Researcher: The target is a bacterial SHOCT domain-containing protein, possibly just one domain of it.

Target sequence: MPSQWETFVDTLIAGGKQIAKDELKILISLSKEDANDFIRSQGEKLERYLDLLAAGQITKEEFELLVKDLKDLTEMRALELQVAAKASAQRLVAGVTKLIIEGLLKLV

Starting minibinder: SNPNESPEEKKARRKRIIRFLIRETRDAIRRVKALLKALGDSDPPLVKAAKAFKKRQYARLARLKKLLAQ

Modelled complex:
């Protein structure tokens, strides 16, 4: 069953927006299934924030503040983490930057 | 936005989010300061990255406090 944010993104794509939905879904899935519990919690938060935006329960501006916070906290953790967990944090930071801040936020 | 949400409820939600973000930003500042103290001069690229992160977090904290105050 698709999550609420997936349906929302599908409507944007149907409206002609070029959104890397599959890459975003992969980023979220990999984060939620990560071996590191901090990374898993960030993946859960990211999906929750996307669902809140899709439901209209937070504004675009509130969503932007929340995802930028998630990115910054993950970046701080990457500075502290061992090699394997650092790579997971860097992937999440890069994904949020490219797919959400530089992508989705410009199209909503 | 939720069409049944009162102006007071909308303002309360916004303030809850901003207060949450202030707490998170203060925690990040505390942790990067601890990291910098532990590192000293021992890893210059990491020290540079941590200092840049700290500067961004102070700027973020100031902006969040302004948003909270309206």
């Amino acid at each position: 069953m698709p999550s609420q944010w997936e349906t929302f993104v599908d409507t944007l794509i149907a409206g002609g927006k070029q959104i890397a939905k599959d890459e975003l879904k992969i980023l979220i899935s990999l984060s939620k299934e990560d071996a590191n519990d901090f990374i898993r919690s960030q993946g859960e938060k990211l999906e929750r924030y996307l669902d809140l935006l899709a439901a209209g329960q937070i504004t675009k501006e509130e969503f932007e503040l929340l995802v930028k916070d998630l990115k910054d906290l993950t970046e701080m953790r990457a500075l502290e983490l061992q090699v394997a967990a650092k790579a997971s944090a860097q992937r999440l930071v890069a994904g949020v930057t490219k797919l959400i801040i530089e992508g989705l936020l410009k199209l909503v | 936005s939720n069409p049944n949400e009162s102006p007071e409820e909308k303002k309360a939600r916004r303030k809850r989010i901003i207060r949450f973000l202030i707490r998170e930003t203060r925690d990040a500042i505390r942790r990067v300061k601890a990291l910098l103290k532990a590192l000293g001069d021992s890893d210059p690229p990491l020290v540079k990255a941590a200092k840049a992160f700290k500067k961004r977090q102070y700027a973020r904290l100031a902006r969040l406090k302004k948003l909270l105050a309206q």

What is the site like?

Modeller: It is mostly helical, with acidic Glu61, Glu62, Asp69, Asp72, Glu75 and Glu80 interspersed among hydrophobic Leu65, Leu66, Leu73, Met76 and Leu79. Two binder helices lie against it. All structures and outcomes here are computed, not measured.

Researcher: Each mutant builds on the working design, the best binder so far. How do Glu24 to Leu and Leu46 to Met change predicted binding?

Modeller: They erode it badly. Glu24 originally lies against target Leu73, near the like-charged Asp69, and Leu46 meets target Leu79. The mutant has no reliable placement, so its contacts cannot explain the loss.

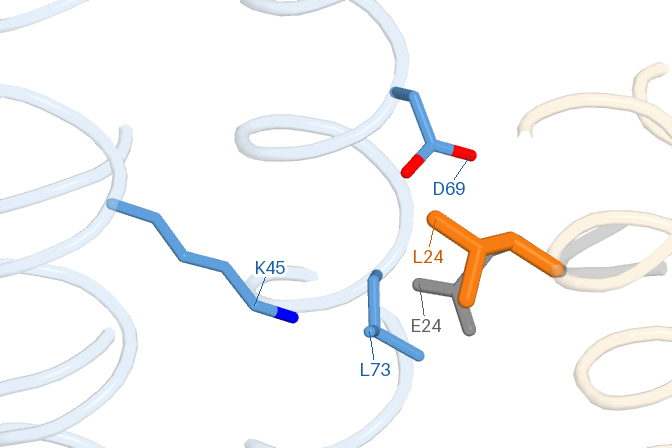
Glu24 to Leu near target Lys45, Asp69 and Leu73, with the old side chain gray, the new one orange and target residues blue. Dashes in these pictures mark polar contacts in a single prediction; the description keeps to bonds found in a majority of the models.

Researcher: Do Glu24 to Ala and Leu46 to Phe leave binding unchanged?

Modeller: No, predicted binding goes down. Phe46 still meets target Leu79, while Ala24 loses target Leu73 and only grazes Asp69. Lost packing may outweigh the relief of charge repulsion, but either mutation could be responsible.

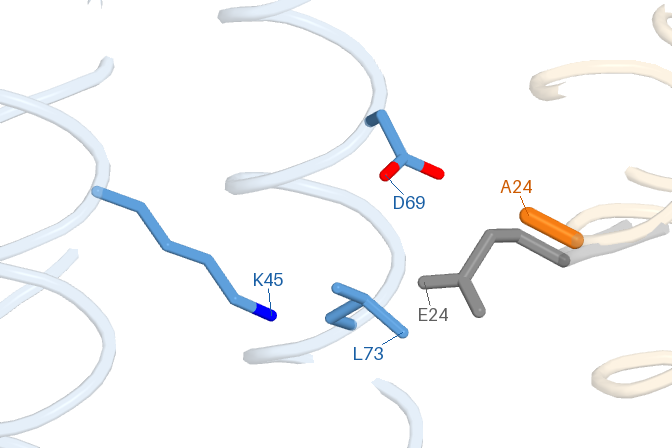
Glu24 to Ala beside target Lys45, Asp69 and Leu73.

Researcher: With Leu21 to Phe and Leu67 to Ile, is the binder predicted to hold more tightly?

Modeller: No, far less tightly. Both leucines rest against target Leu65, and Leu21 also reaches Asp69. Reshaping both may spoil that fit, though the mutant's position is too uncertain to tell.

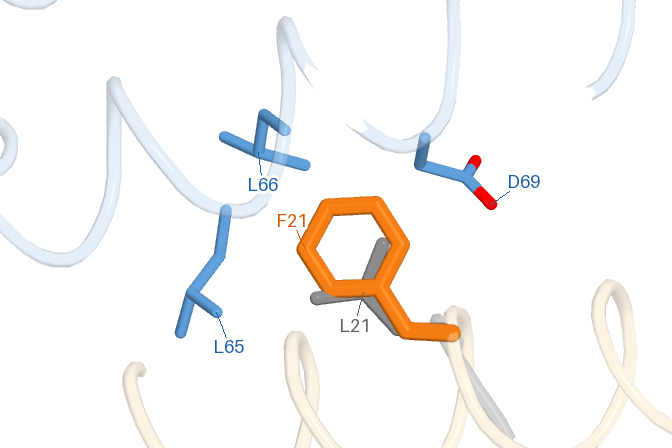
Leu21 to Phe, overlaid on the earlier design's pose, with target Leu65, Leu66 and Asp69.

Researcher: How would you classify Ala28 to Tyr?

Modeller: Affinity-enhancing, by prediction. Alanine on the first helix hardly reaches target Leu73 and Met76. Tyrosine presses against both, plus Asp69 and Asp72, and hydrogen-bonds to Asp69. It probably fills underused space. Tyr28 joins the working design.

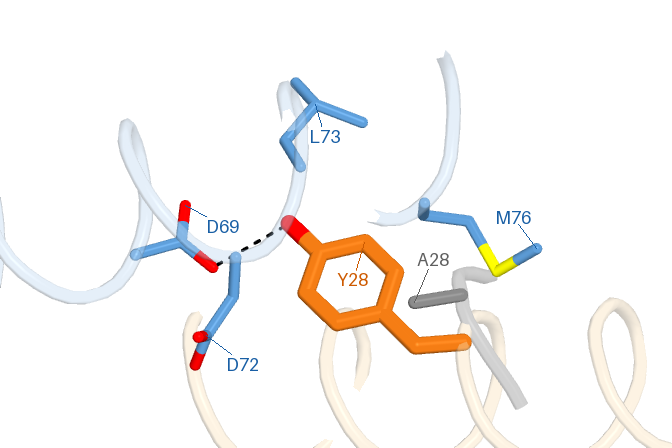
Ala28 to Tyr with target Asp69, Asp72, Leu73 and Met76.

Researcher: Is the mutant with Glu24 to Arg and Pro44 to Lys predicted to be the better binder?

Modeller: Yes, predicted better, and both carry forward. Arg24 replaces repulsion from target Asp69 with a salt bridge, despite lying near the positive target Lys45. Position 44 makes no lasting contact either way. The charge reversal may help, but its share is not isolated.

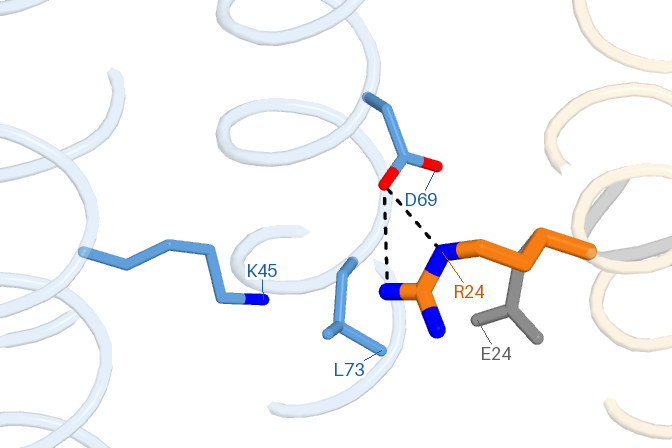
Glu24 to Arg near target Lys45, Asp69 and Leu73.

Researcher: If we introduce Gln57 to His, should we expect improvement?

Modeller: No, expect a steep decline. On the second helix, Gln57 only brushes target Asp72, whereas histidine lies against it and forms a hydrogen bond. But binder Phe53 loses Asp72, and binder Arg60 loses its bond to the backbone of target Leu65. The rigid ring may unsettle its neighbours.

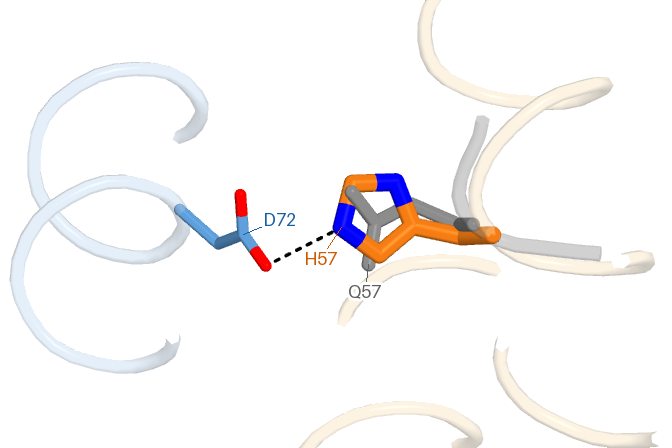
Gln57 to His beside target Asp72.

Researcher: What do Arg14 to Lys and Leu21 to Phe do to predicted binding?

Modeller: They erode it. Arg14 has a salt bridge to target Glu61 and a backbone hydrogen bond to Glu62, while lysine keeps no stable contact. Phe21 adds target Leu66, but binder Ile17 loses it. Either change could be costly.

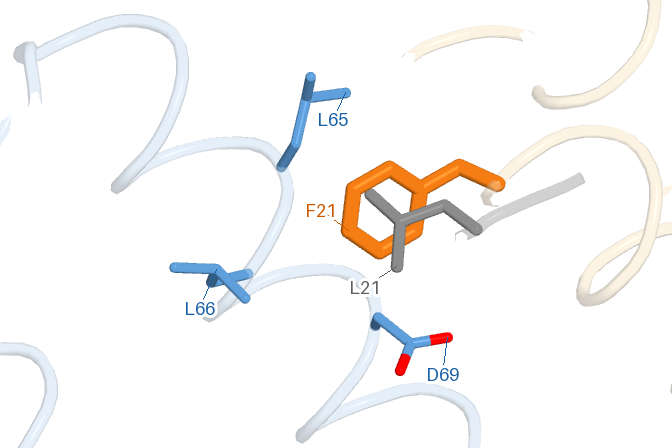
Leu21 to Phe among target Leu65, Leu66 and Asp69.

Researcher: Is binding unchanged by Leu21 to Gly and Leu39 to Ser?

Modeller: No, predicted binding goes up, and both are kept. Gly21 gives up target Leu65 and Asp69, but binder Ile17 now reaches Leu65 and binder Phe20 reaches Asp69. Position 39 has no persistent contact before or after. Removing bulk may let the neighbours settle closer, although the mutations are not separated.

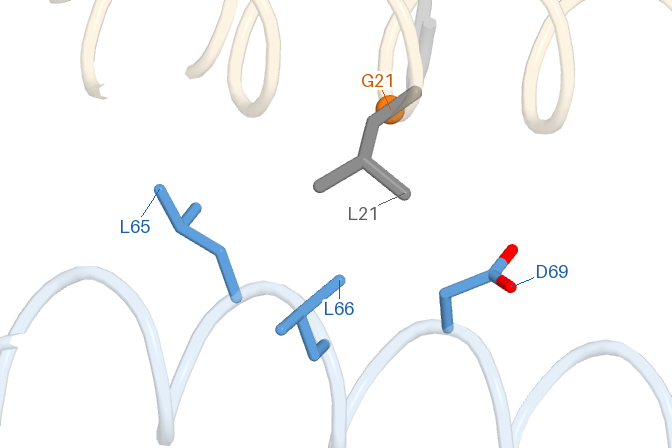
Leu21 to Gly with target Leu65, Leu66 and Asp69.

Researcher: Do Ile17 to Leu and Arg24 to Asp give a tighter predicted binder?

Modeller: No, about as tight, so the working design stays. Leu17 keeps target Glu62 but loses Leu65 and Leu66, and Asp24 puts a like charge beside target Asp69. The contacts don't explain this tolerance, but the salt bridge looks dispensable.

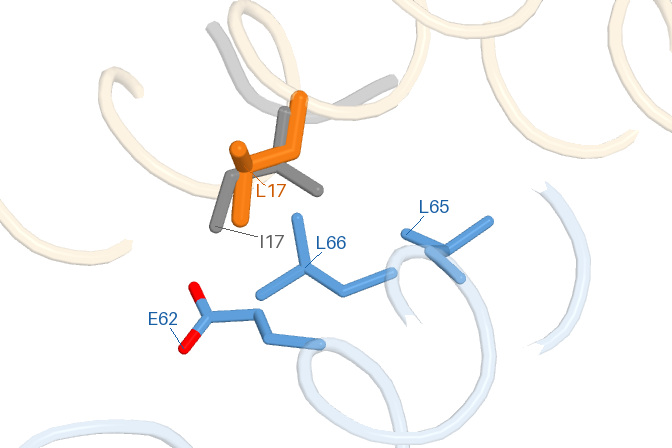
Ile17 to Leu near target Glu62, Leu65 and Leu66.

Researcher: How do you class Ile18 to Phe with Ala49 to Met?

Modeller: Neutral in the prediction, so neither is kept. Ile18 skims target Leu65 and Ala49 skims target Leu79. The larger replacements make fuller contact, and Phe18 adds target Glu61, against which binder Arg14 stops packing. Extra contact need not bring a gain.

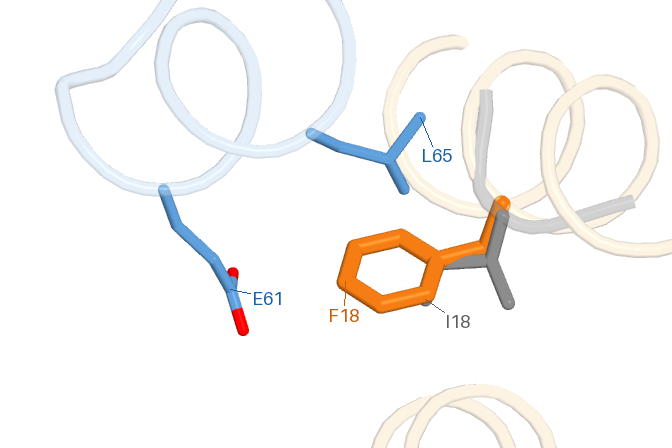
Ile18 to Phe beside target Glu61 and Leu65.

Researcher: Do Arg13 to Phe and Val32 to His make a better predicted binder?

Modeller: No, predicted far worse. Phenylalanine cannot replace Arg13's salt bridge to target Glu62, and histidine puts a polar ring where valine meets target Met76. Either could hurt, but no dependable binding arrangement emerges to inspect.

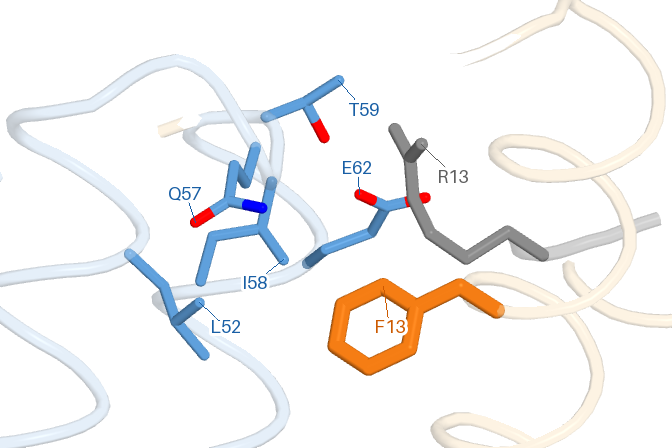
Arg13 to Phe near target Leu52, Gln57, Ile58, Thr59 and Glu62.

Researcher: Should we expect improvement from Val32 to Tyr?

Modeller: No, expect a decline. Tyrosine keeps target Met76 and adds Leu79, but binder Phe53 loses Leu79. A large ring here seems to compete with Phe53 for space.

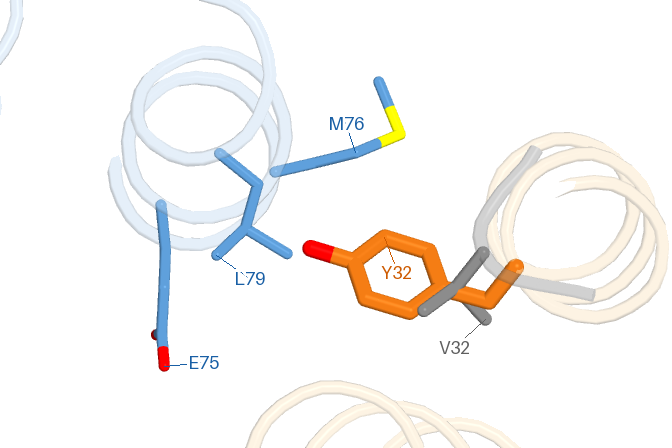
Val32 to Tyr with target Glu75, Met76 and Leu79.

Researcher: How is binding affected by Leu35 to Phe and Arg56 to Lys?

Modeller: It is predicted to stay much as it is. Phe35 retains target Leu79 but drops Glu80, and Lys56 loses arginine's salt bridge to target Glu75. Those two contacts appear expendable. Neither mutation is adopted.

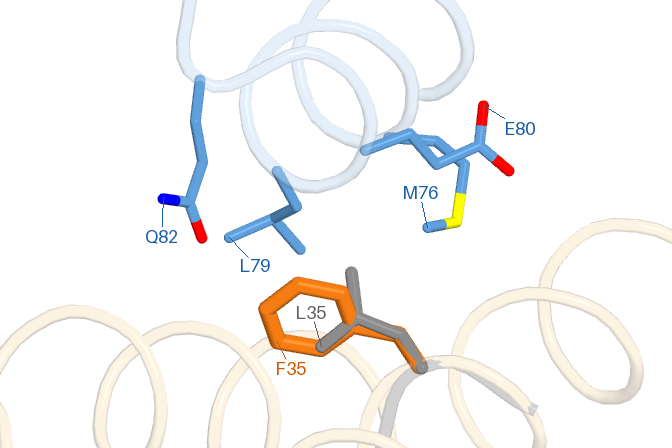
Leu35 to Phe near target Met76, Leu79, Glu80 and Gln82.

Researcher: Do Arg14 to Leu and Val32 to Trp leave binding the same?

Modeller: No, predicted binding falls sharply. Leu14 still contacts target Glu61 and Glu62, but without the salt bridge. Trp32 scarcely meets target Met76, and binder Phe53 again loses target Leu79. Lost charge pairing and crowding could both contribute.

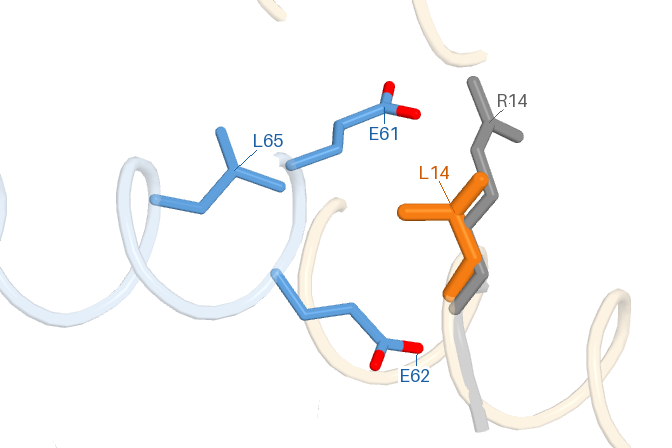
Arg14 to Leu beside target Glu61, Glu62 and Leu65.

Researcher: With Arg24 to Glu and Tyr28 to Leu, is predicted binding tighter?

Modeller: No, about as tight, and the working design stands. Both bonds to target Asp69 disappear, though binder Arg60 now forms a salt bridge with it. Leu28 still covers target Asp72, Leu73 and Met76, suggesting that filling this space matters more than tyrosine's hydroxyl.

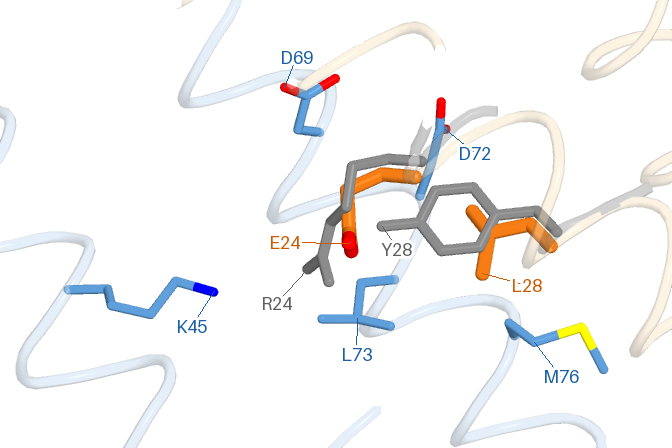
Tyr28 to Leu and Arg24 to Glu with target Lys45, Asp69, Asp72, Leu73 and Met76.

Researcher: Which class does Phe53 to Tyr fall into?

Modeller: Predicted neutral, so Phe53 stays. Both rings sit against target Asp72, Glu75, Met76 and Leu79. Tyrosine adds a hydrogen bond to the Asp72 backbone, which may only repay the cost of taking its hydroxyl out of water.

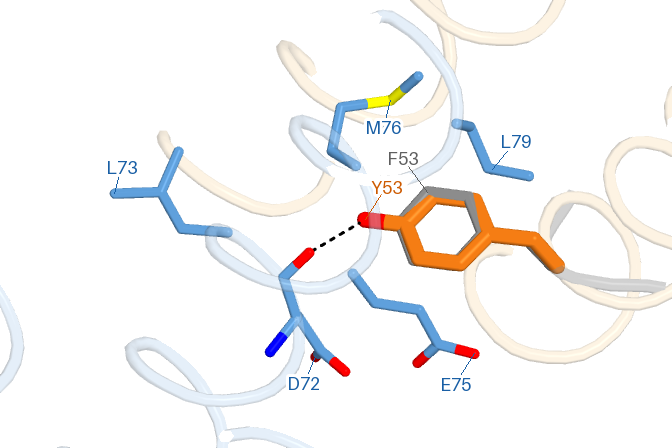
Phe53 to Tyr among target Asp72, Leu73, Glu75, Met76 and Leu79.

Researcher: Is the Arg60 to His mutant predicted to be better?

Modeller: No, predicted comparable, and it is not kept. Histidine still touches target Lys68, but sheds both arginine's repulsion from it and the salt bridge to target Asp72. Those effects may cancel.

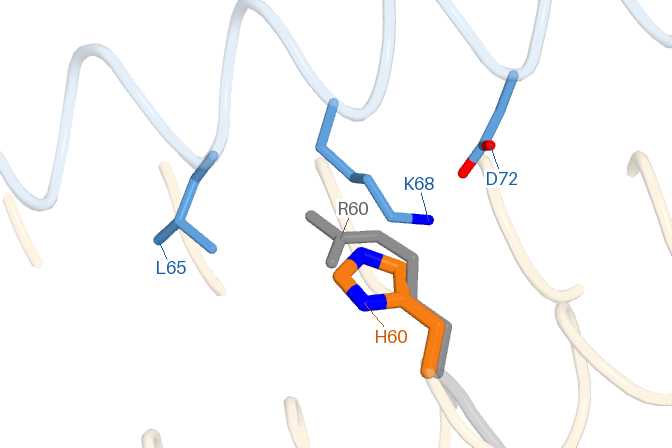
Arg60 to His near target Leu65, Lys68 and Asp72.

Researcher: Would Ser1 to Thr improve the binder?

Modeller: No, expect no meaningful change, so serine stays. Either residue at this loop tip only grazes target Gly56, which probably leaves the extra methyl group little to do.

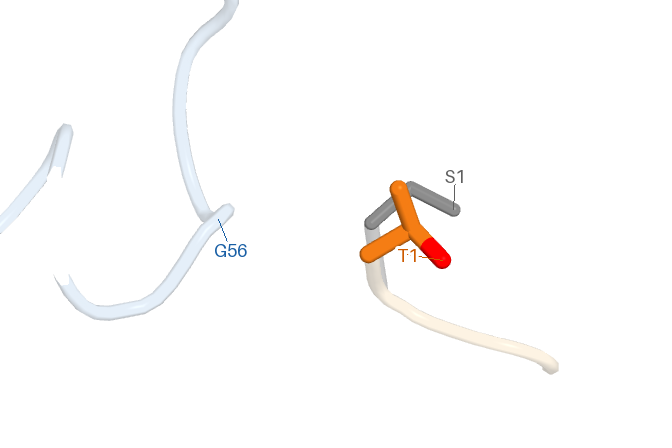
Ser1 to Thr beside target Gly56.

Researcher: Which design is best overall?

Modeller: The one combining Leu21 to Gly, Glu24 to Arg, Ala28 to Tyr, Leu39 to Ser and Pro44 to Lys. It is predicted to bind far better than the start, with a confidently modelled interface.

Final sequence: SNPNESPEEKKARRKRIIRFGIRRTRDYIRRVKALLKASGDSDKPLVKAAKAFKKRQYARLARLKKLLAQ

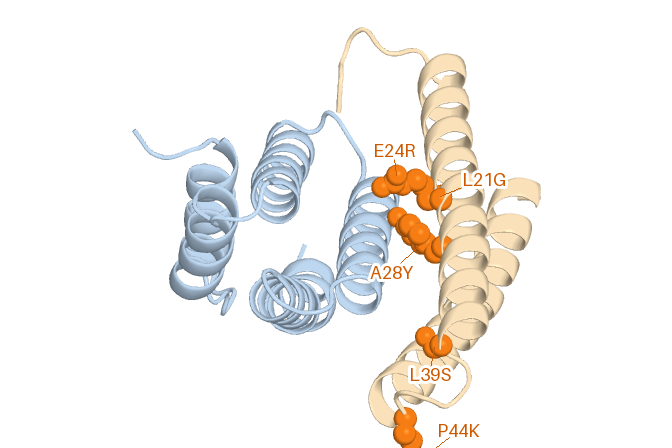
The final complex, with the target pale blue, the binder pale orange and side chains that differ from the start as orange spheres.

Researcher: What does this target want from a binder?

Modeller: The predictions favor hydrophobic packing bordered by arginines. Binder position 28 suits a sizeable side chain, tyrosine or probably leucine, over target Leu73 and Met76. Beside it belong a compact Val32 and an aromatic ring at 53. Binder Ile17 and Phe20 cover the patch around target Leu65 and Leu66, apparently helped by a tiny residue at 21.

Arg13 and Arg14, facing target Glu62 and Glu61, look worth keeping, although the evidence comes from paired mutations. The binder's salt bridges from 24, 56 and 60 seem more negotiable. The predictions argue against rings at 32, histidine at 57 and possibly phenylalanine at 21, where added bulk appears to cost neighbouring residues their contacts.